Side-chain choices in a minibinder against TsaE

A tyrosine sits on a strand amid this binding site, in the company of nonpolar side chains, an asparagine, charged residues and both ends of the chain. It belongs to the target, the bacterial tRNA threonylcarbamoyladenosine biosynthesis protein TsaE.

Target sequence: MKDLPVTIHFNTLDELEKVSSELFKLGKDTPVWLFEGHMGAGKTTLIKALCKYLGVGSNVHSPTFSLVNEYVAEGNPVYHFDFYRIKDETEALDMGIEEYFDSGAYCFVEWPGKIESLWPAAYLYLNLRADENGMRILEVAKA

Starting binder, 72 residues: MTIMEAAIEELRKIDLTDDQKAKVWIKFRMIVNRIEEEFGKPGLMDELDVEDPGFRKLLREIKLAFHKELQQ

The two are predicted to dock like this:
């Protein structure tokens, strides 16, 4: 990725299909996506739109009792992780996080800073925030 | 110019690969986010008050993170 970072602005839910299209172009062949941003920035809403874009037919929400939800998009798994409540990185190791990251399936990871030592060699990093007017600012870097 | 914009300008000047520059930017963004969350103030780092305890904490965190990246 030559621009550092690539910045995408959006205001409304209607724009999320276009944003999703741009993100999949940027993240082509990079299935692990790490979503940073403060609580309320819209990370889960964006992940919901990404899953819809991939063709996930089920309702998408952050995991509540586990660290991961599995969805299916046209016969392929899509994994949605939320590490907000993780106590330490050993819980991620115990669930087999490395196998998920090595699977080739899209892995959408909320609160990835909690497992920083376990990040894969290649990933898409997304930072989502809102300005004082409520405009969403999405910064994207490919590592 | 924000501190993030200044960081990008400096990274463009350094003789590193694009992947290395991305990783440095990512680490810097994470540090900024962590400091802002700790003080409950989004946008804190856009206010460059050198006497602010949050700003001084950020400087210490950046120094430590930079030392860690250089030791890899």
């Amino acid at each position: 990725m030559k621009d550092l970072p690539v910045t995408i602005h959006f205001n409304t839910l209607d724009e999320l299909e276009k944003v999703s299209s741009e993100l999949f172009k940027l993240g082509k062949d990079t299935p692990v996506w790490l979503f940073e941003g403060h609580m309320g920035a819209g990370k889960t809403t964006l992940i919901k739109a990404l899953c819809k874009y991939l063709g996930v037919g089920s309702n998408v929400h952050s995991p509540t009792f586990s660290l991961v939800n599995e969805y299916v998009a046209e016969g392929n798994p899509v994994y949605h992780f939320d590490f907000y409540r993780i106590k330490d990185e050993t819980e991620a190791l115990d669930m087999g996080i490395e196998e998920y990251f090595d699977s080739g399936a899209y892995c959408f990871v909320e609160w990835p800073g909690k497992i920083e030592s376990l990040w894969p060699a290649a990933y898409l990093y997304l930072n989502l925030r809102a300005d004082e007017n409520g405009m969403r600012i999405l910064e994207v870097a490919k590592a | 110019m924000t501190i993030m914009e200044a960081a990008i300008e400096e990274l463009r000047k350094i003789d590193l690969t694009d992947d290395q520059k991305a990783k440095v930017w990512i680490k810097f963004r994470m540090i900024v986010n962590r400091i802002e969350e700790e003080f409950g103030k989004p946008g804190l780092m856009d206010e460059l008050d050198v006497e602010d305890p949050g700003f001084r904490k950020l400087l210490r965190e950046i120094k430590l993170a930079f030392h860690k990246e250089l030791q890899q």

All structures here, and all verdicts on stronger, weaker or unchanged binding, come from computation rather than measurement. Every mutation is in the binder, and each mutant is made from and compared with the template, the best design so far.

1. Problem: Trp25, on helix 2, rests against target Leu4, Pro5, Tyr125, Glu139 and Ala141. What does p.Trp25Lys do? Solution: It is predicted to impair binding severely, and no reliable bound arrangement emerges. A slender, charged chain probably cannot replace a broad ring on this largely nonpolar patch.

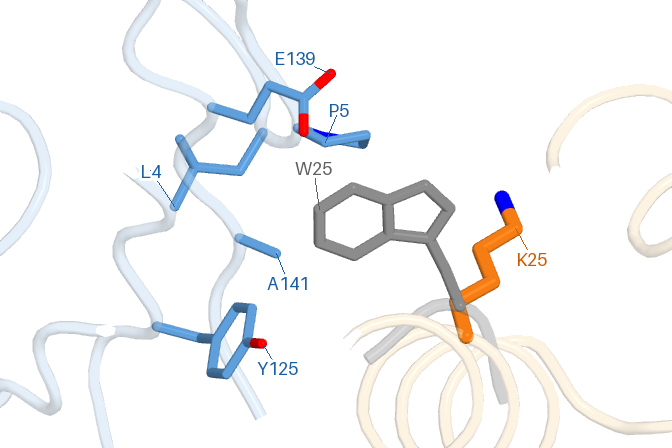
p.Trp25Lys, old side chain gray and new orange, with target Leu4, Pro5 and Tyr125 in blue. These views use one predicted model apiece and draw its polar contacts as dashes; the discussion ignores those that don't recur across predictions.

2. Problem: On helix 2, Asn33 hydrogen-bonds to target Asn127, and Glu37 grazes target Trp111. How do p.Asn33Val and p.Glu37Trp fare together? Solution: The mutant greatly underperforms in silico and cannot be placed with confidence. Valine's inability to make that hydrogen bond, tryptophan's bulk, or both may be responsible.

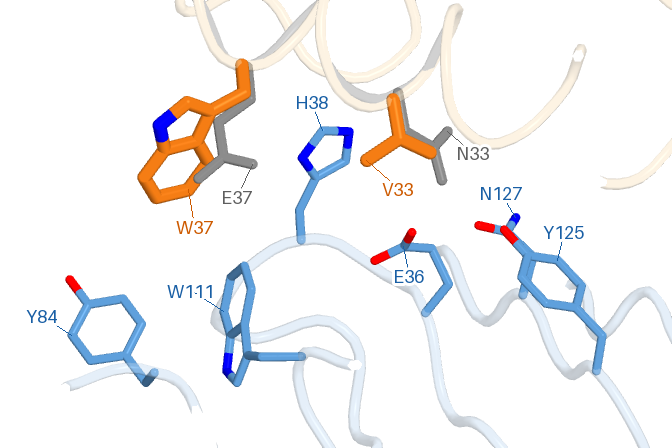
p.Asn33Val and p.Glu37Trp with target His38, Trp111 and Asn127.

3. Problem: Ile26, on helix 2, nestles among target Trp119, Tyr123, Tyr125 and Ala141. What follows from p.Ile26Trp? Solution: Predicted binding is badly impaired, leaving no trustworthy model of the complex. Tryptophan is also hydrophobic, but is probably too large for this space.

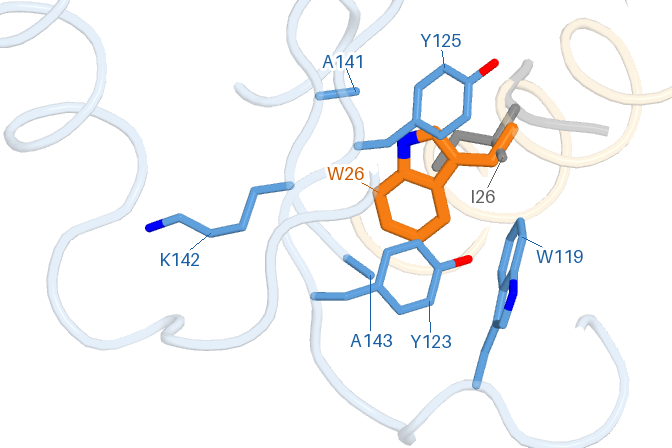
p.Ile26Trp with target Trp119, Tyr123, Tyr125 and Ala141.

4. Problem: Ile8, on helix 1, contacts target Pro5, while Lys23, on helix 2, contacts target Ala143. What comes of p.Ile8Ala with p.Lys23Arg? Solution: The pair outperforms in silico and enters the template. Ala8 only brushes target Leu4, and binder Ile26 loses target Trp119. Arg23 keeps the Ala143 contact and hydrogen-bonds to the backbone of target Ala121. Arginine's reach may help, but neither mutation can be credited alone.

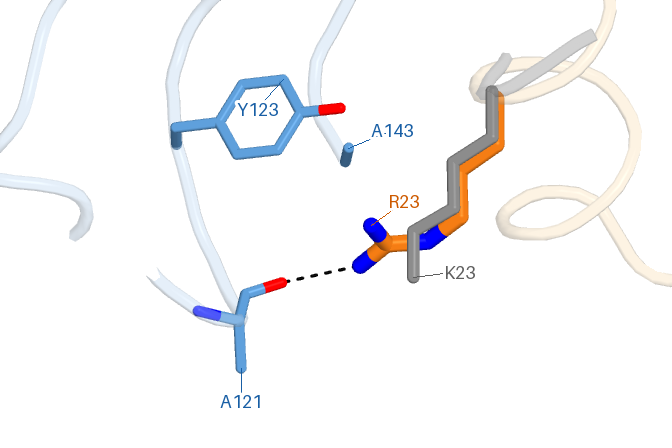
p.Lys23Arg with target Ala121, Tyr123 and Ala143.

5. Problem: Leu11, on helix 1, now just reaches target Leu4. How does p.Leu11Tyr compare? Solution: It is predicted to impair binding. Tyr11 finds no lasting partner on the target. So small a contact loss explains little, though the ring might fit poorly within the binder.

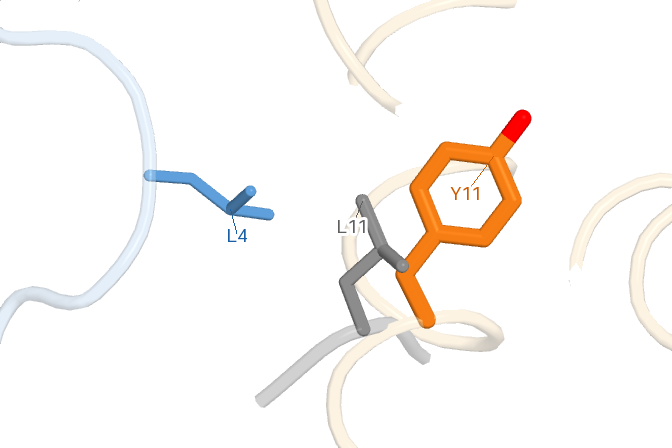
p.Leu11Tyr with target Leu4.

6. Problem: Phe28 lies on helix 2 without consistently touching the target. What is the effect of p.Phe28Met? Solution: Predicted binding is about the same, and the template stands. Met28 also stays off the interface, where either hydrophobic residue seems adequate.

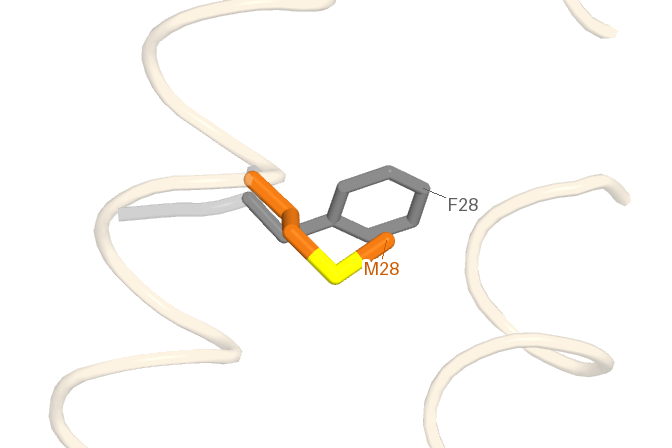
p.Phe28Met, with no target residue near enough to draw.

7. Problem: Lys63, on helix 3, has no regular target partner. What happens with p.Lys63Leu? Solution: It is predicted to improve binding and is carried forward. Leu63 has no target partner either, and binder Trp25 loses its packing against target Leu4, so contacts do not explain the gain. Leucine may stabilize the binder's own fold.

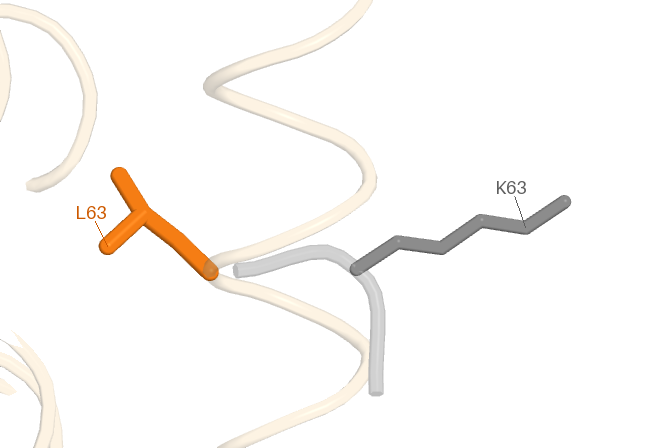
p.Lys63Leu, the old binder overlaid on the new pose, with no target residue near enough to draw.

8. Problem: Ala22, on helix 2, skims target Lys142. Where does p.Ala22Gly rank? Solution: It roughly ties the template in silico and is not kept. Gly22 retains the faint contact, while binder Ala8 settles against target Pro5. The methyl group at position 22 appears dispensable.

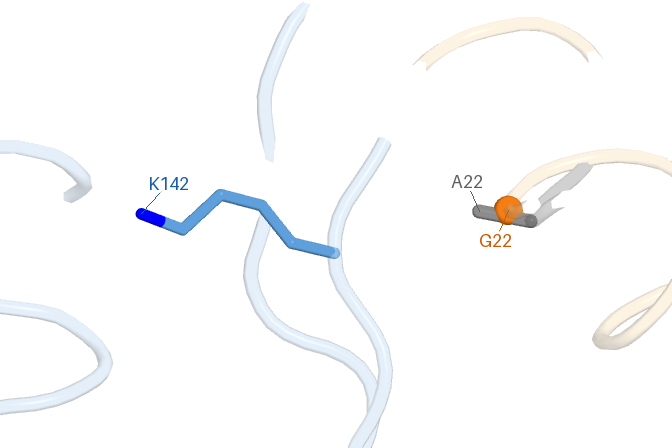
p.Ala22Gly with target Lys142.

9. Problem: Lys27, on helix 2, forms a salt bridge with target Glu116. What does p.Lys27Arg bring? Solution: Computed binding hardly moves, so lysine stays. Arg27 makes the same bridge, as expected of another long, positive side chain.

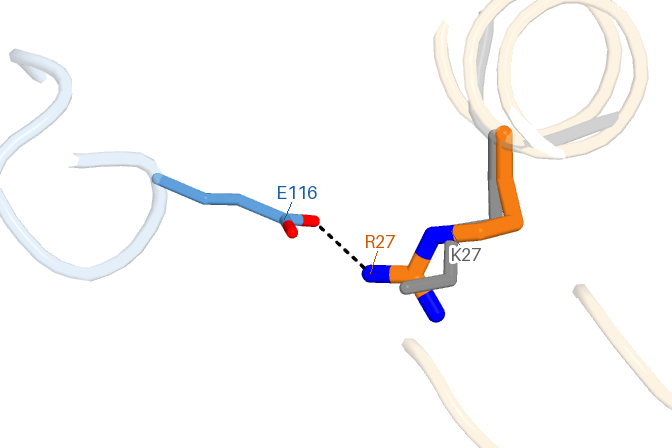
p.Lys27Arg with target Glu116.

10. Problem: What if p.Lys27Met puts a neutral residue in place of that lysine paired with target Glu116? Solution: The mutant performs comparably in silico, and the template is unchanged. Met27 loses the bridge and gains no stable contact. The bridge apparently adds little, perhaps because water competes for both charges.

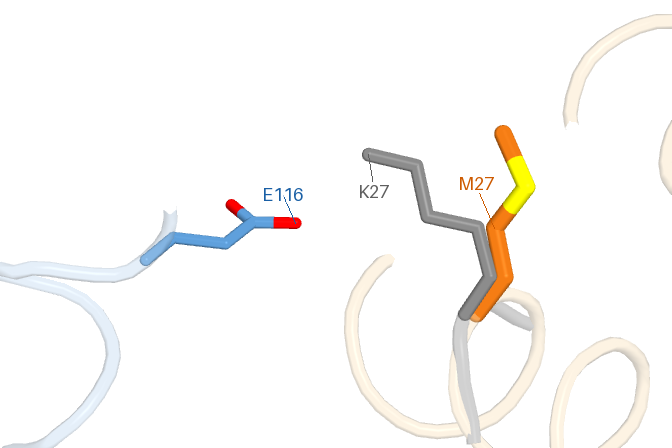
p.Lys27Met with target Glu116.

11. Problem: Ala8 lightly touches target Pro5. Arg29, on helix 2, lies against target Tyr125 and Asn127 and forms a salt bridge with target Glu139, close to the like charge of target Arg129. How do p.Ala8Trp and p.Arg29Asn perform? Solution: Together they are predicted to impair binding. Trp8 packs against Pro5, and Asn29 keeps the old packing and hydrogen-bonds to Asn127. Binder Met4 also reaches Glu139, and binder Glu36 and Pro42 meet target His38. The lost salt bridge or the bulk at position 8 may outweigh these additions.

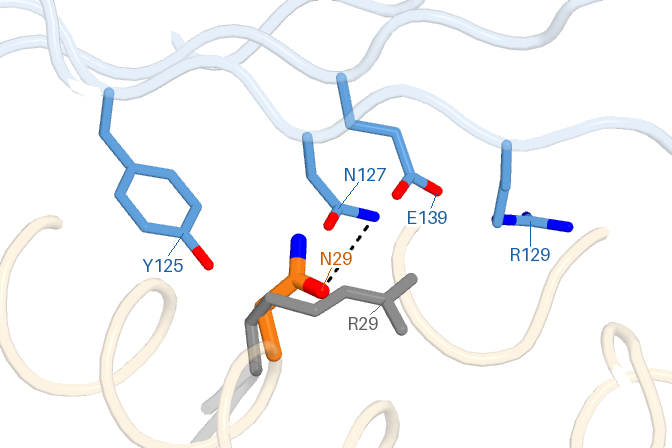
p.Arg29Asn with target Tyr125, Asn127, Arg129 and Glu139.

12. Problem: Arg29 has both a negative partner, target Glu139, and a positive neighbor, target Arg129. What does reversing its charge with p.Arg29Glu do? Solution: The mutant underperforms by a wide margin in silico. Glu29 touches and hydrogen-bonds to target Asn127, but leaves target Tyr125 and faces Glu139 with a like charge. Pairing with Glu139 probably matters more than avoiding Arg129.

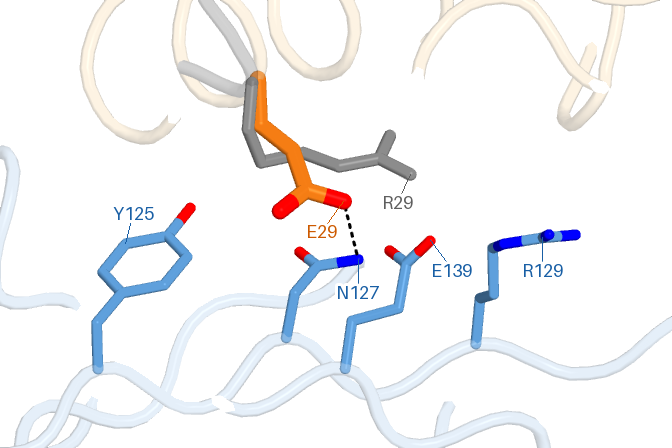
p.Arg29Glu with target Tyr125, Asn127, Arg129 and Glu139.

13. Problem: Arg12, on helix 1, makes glancing contact with target Asp3. What results from p.Arg12Tyr? Solution: Binding is predicted to improve, and this mutant becomes the template. Tyr12 hydrogen-bonds to the backbone of target Lys2 and Leu4 and leans on Leu4, which binder Trp25 also regains. A ring tipped with a hydroxyl seems well suited to holding the target's N-terminal loop.

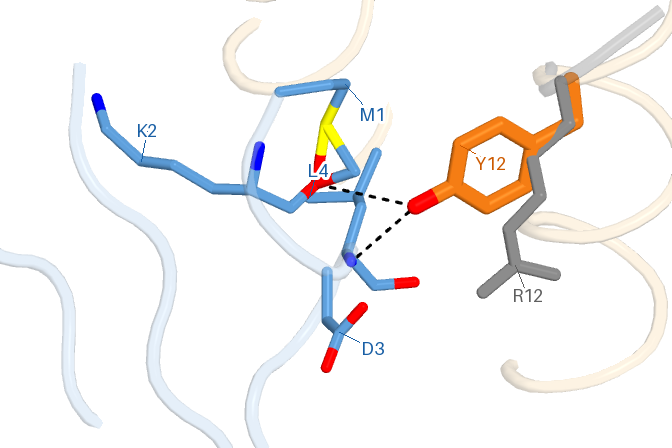
p.Arg12Tyr with target Met1, Lys2, Asp3 and Leu4.

14. Problem: Ala8 now grazes target Leu4. How does p.Ala8Tyr fare? Solution: It underperforms in silico. Tyr8 hydrogen-bonds to the Leu4 backbone and packs against target Leu4 and Pro5, but binder Tyr12 loses both hydrogen bonds and its packing. The two tyrosines probably compete for one loop.

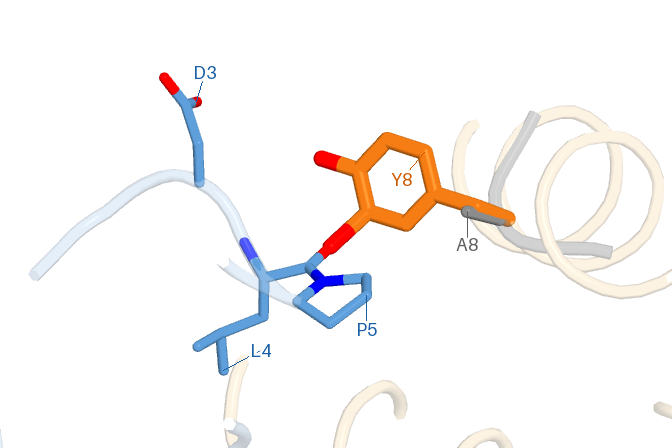
p.Ala8Tyr with target Asp3, Leu4 and Pro5.

15. Problem: Ala22 sits at the fringe of target Leu4 and Lys142. What should we expect of p.Ala22Val? Solution: Predicted binding holds level, and alanine stays. Val22 packs against target Leu4 and Ala143, while binder Tyr12 gives up its packing against Leu4, so gain and loss may cancel.

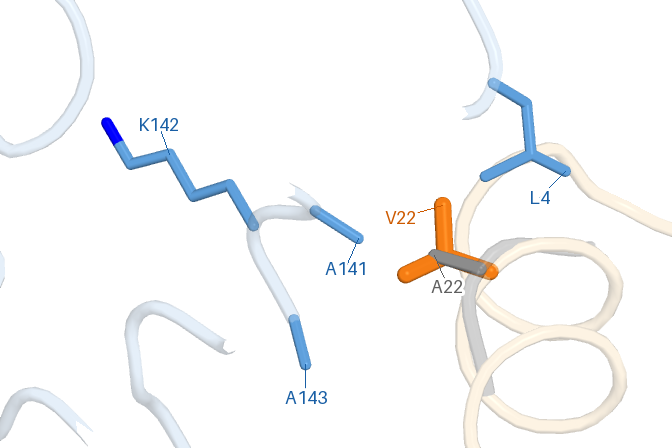
p.Ala22Val with target Leu4, Lys142 and Ala143.

16. Problem: Tyr12 touches target Leu4 and bonds to the backbone there and at target Lys2. What does p.Tyr12Val change? Solution: It is predicted to impair binding. Val12 still contacts Leu4, but the hydrogen bonds vanish and binder Trp25 slips off Leu4. Nonpolar contact alone seems unable to match tyrosine's reach and hydroxyl.

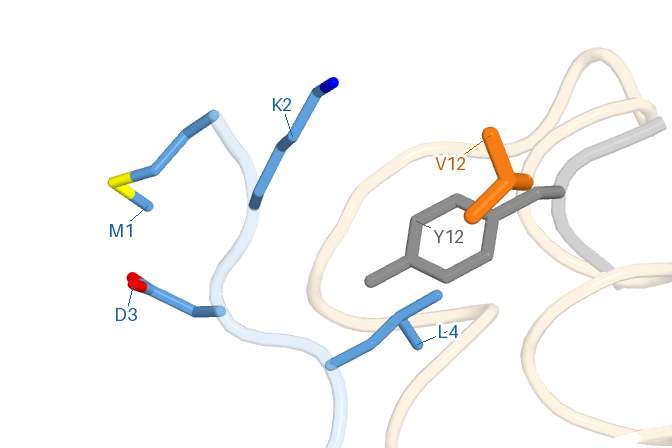
p.Tyr12Val with target Met1, Lys2, Asp3 and Leu4.

17. Problem: On helix 2, Asp18 brushes target Met1 and Lys2, as Ala22 does target Leu4 and Lys142. What about p.Asp18Leu with p.Ala22Thr? Solution: The pair is about neutral in silico and is not adopted. Leu18 makes no persistent target contact, while Thr22 rests against target Leu4 and Ala143. Position 22 again appears tolerant of small residues.

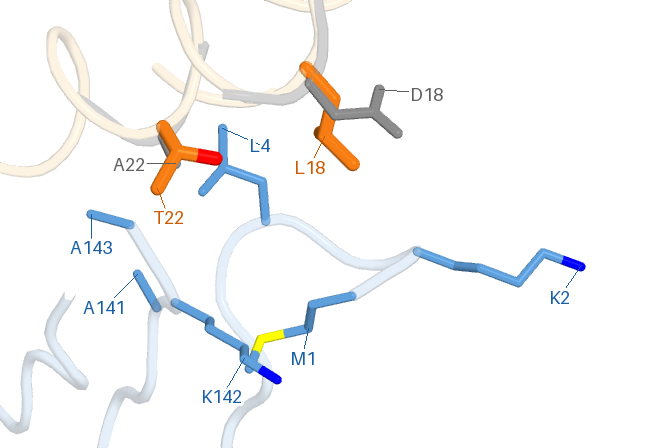
p.Asp18Leu and p.Ala22Thr with target Met1, Lys2, Leu4 and Ala143.

18. Problem: Arg23 bonds to the backbone of target Ala121 and touches target Ala143, while Asn33 bonds to target Asn127. Where do p.Arg23Glu and p.Asn33His lead? Solution: They are predicted to impair binding sharply. Glu23 disengages, His33 trades Asn127 for target Gly37 and His38, and binder Trp25 loses target Leu4. New contacts, including a salt bridge from binder Asp46 to target Arg129, apparently fail to compensate. Either lost hydrogen bond could matter, as the mutations are not tested separately.

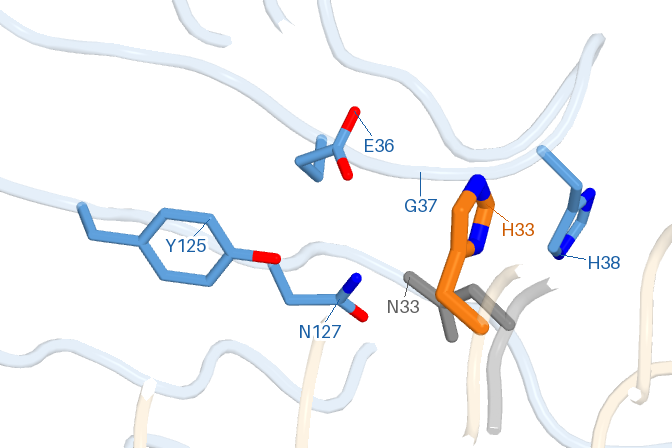
p.Asn33His with target Gly37, His38 and Asn127.

19. Problem: Ile26 fits against target Tyr123, Tyr125 and Ala141. How does its isomer do in p.Ile26Leu? Solution: The mutant heavily underperforms in silico. Leu26 keeps Tyr125 and Ala141 but loses Tyr123. Binder Tyr12 and Arg23 lose their hydrogen bonds to the target backbone, while binder Met4, Asn33 and Pro42 gain contacts. Moving one branch of the side chain may shift how the whole binder sits.

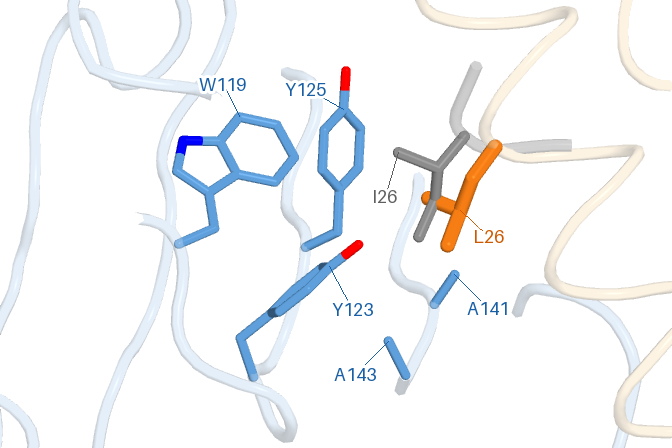
p.Ile26Leu with target Tyr123, Tyr125 and Ala141.

The best design is mutant 13, which carries p.Ile8Ala, p.Arg12Tyr, p.Lys23Arg and p.Lys63Leu. It far outperforms the start in silico, and its interface is predicted with confidence.

Final sequence: MTIMEAAAEELYKIDLTDDQKARVWIKFRMIVNRIEEEFGKPGLMDELDVEDPGFRKLLREILLAFHKELQQ

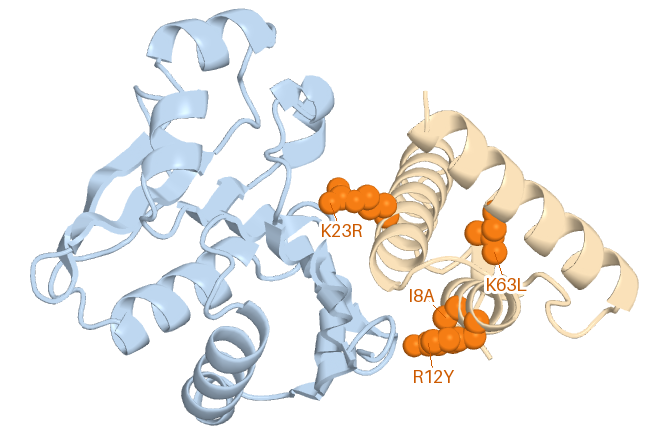
The final complex, target pale blue and binder pale orange, with side chains that differ from the start as orange spheres.

What, then, does TsaE want from a binder? The predictions favor a hydrophobic center on helix 2. Binder Trp25 spreads its ring from target Leu4 and Pro5 to Tyr125, and binder Ile26 fits its beta-branched shape against target Tyr123, Tyr125 and Ala141. Binder Met30, never varied here, adds packing against target Glu116, Trp119 and Tyr125.

Around that center, they favor a tyrosine at position 12 to bond with the target's N-terminal backbone and an arginine at 29 to pair with target Glu139. Binder Arg23 and Asn33 supply hydrogen bonds to target Ala121 and Asn127, though their support comes only from double mutants. Leucine is preferred to lysine at 63, away from the interface, while positions 22, 27 and 28 tolerate the substitutions tried.

The predictions argue against lysine at 25, tryptophan or even leucine at 26, a negative charge at 29, and aromatic bulk at 8 or 11. A new contact is best judged alongside whatever it displaces.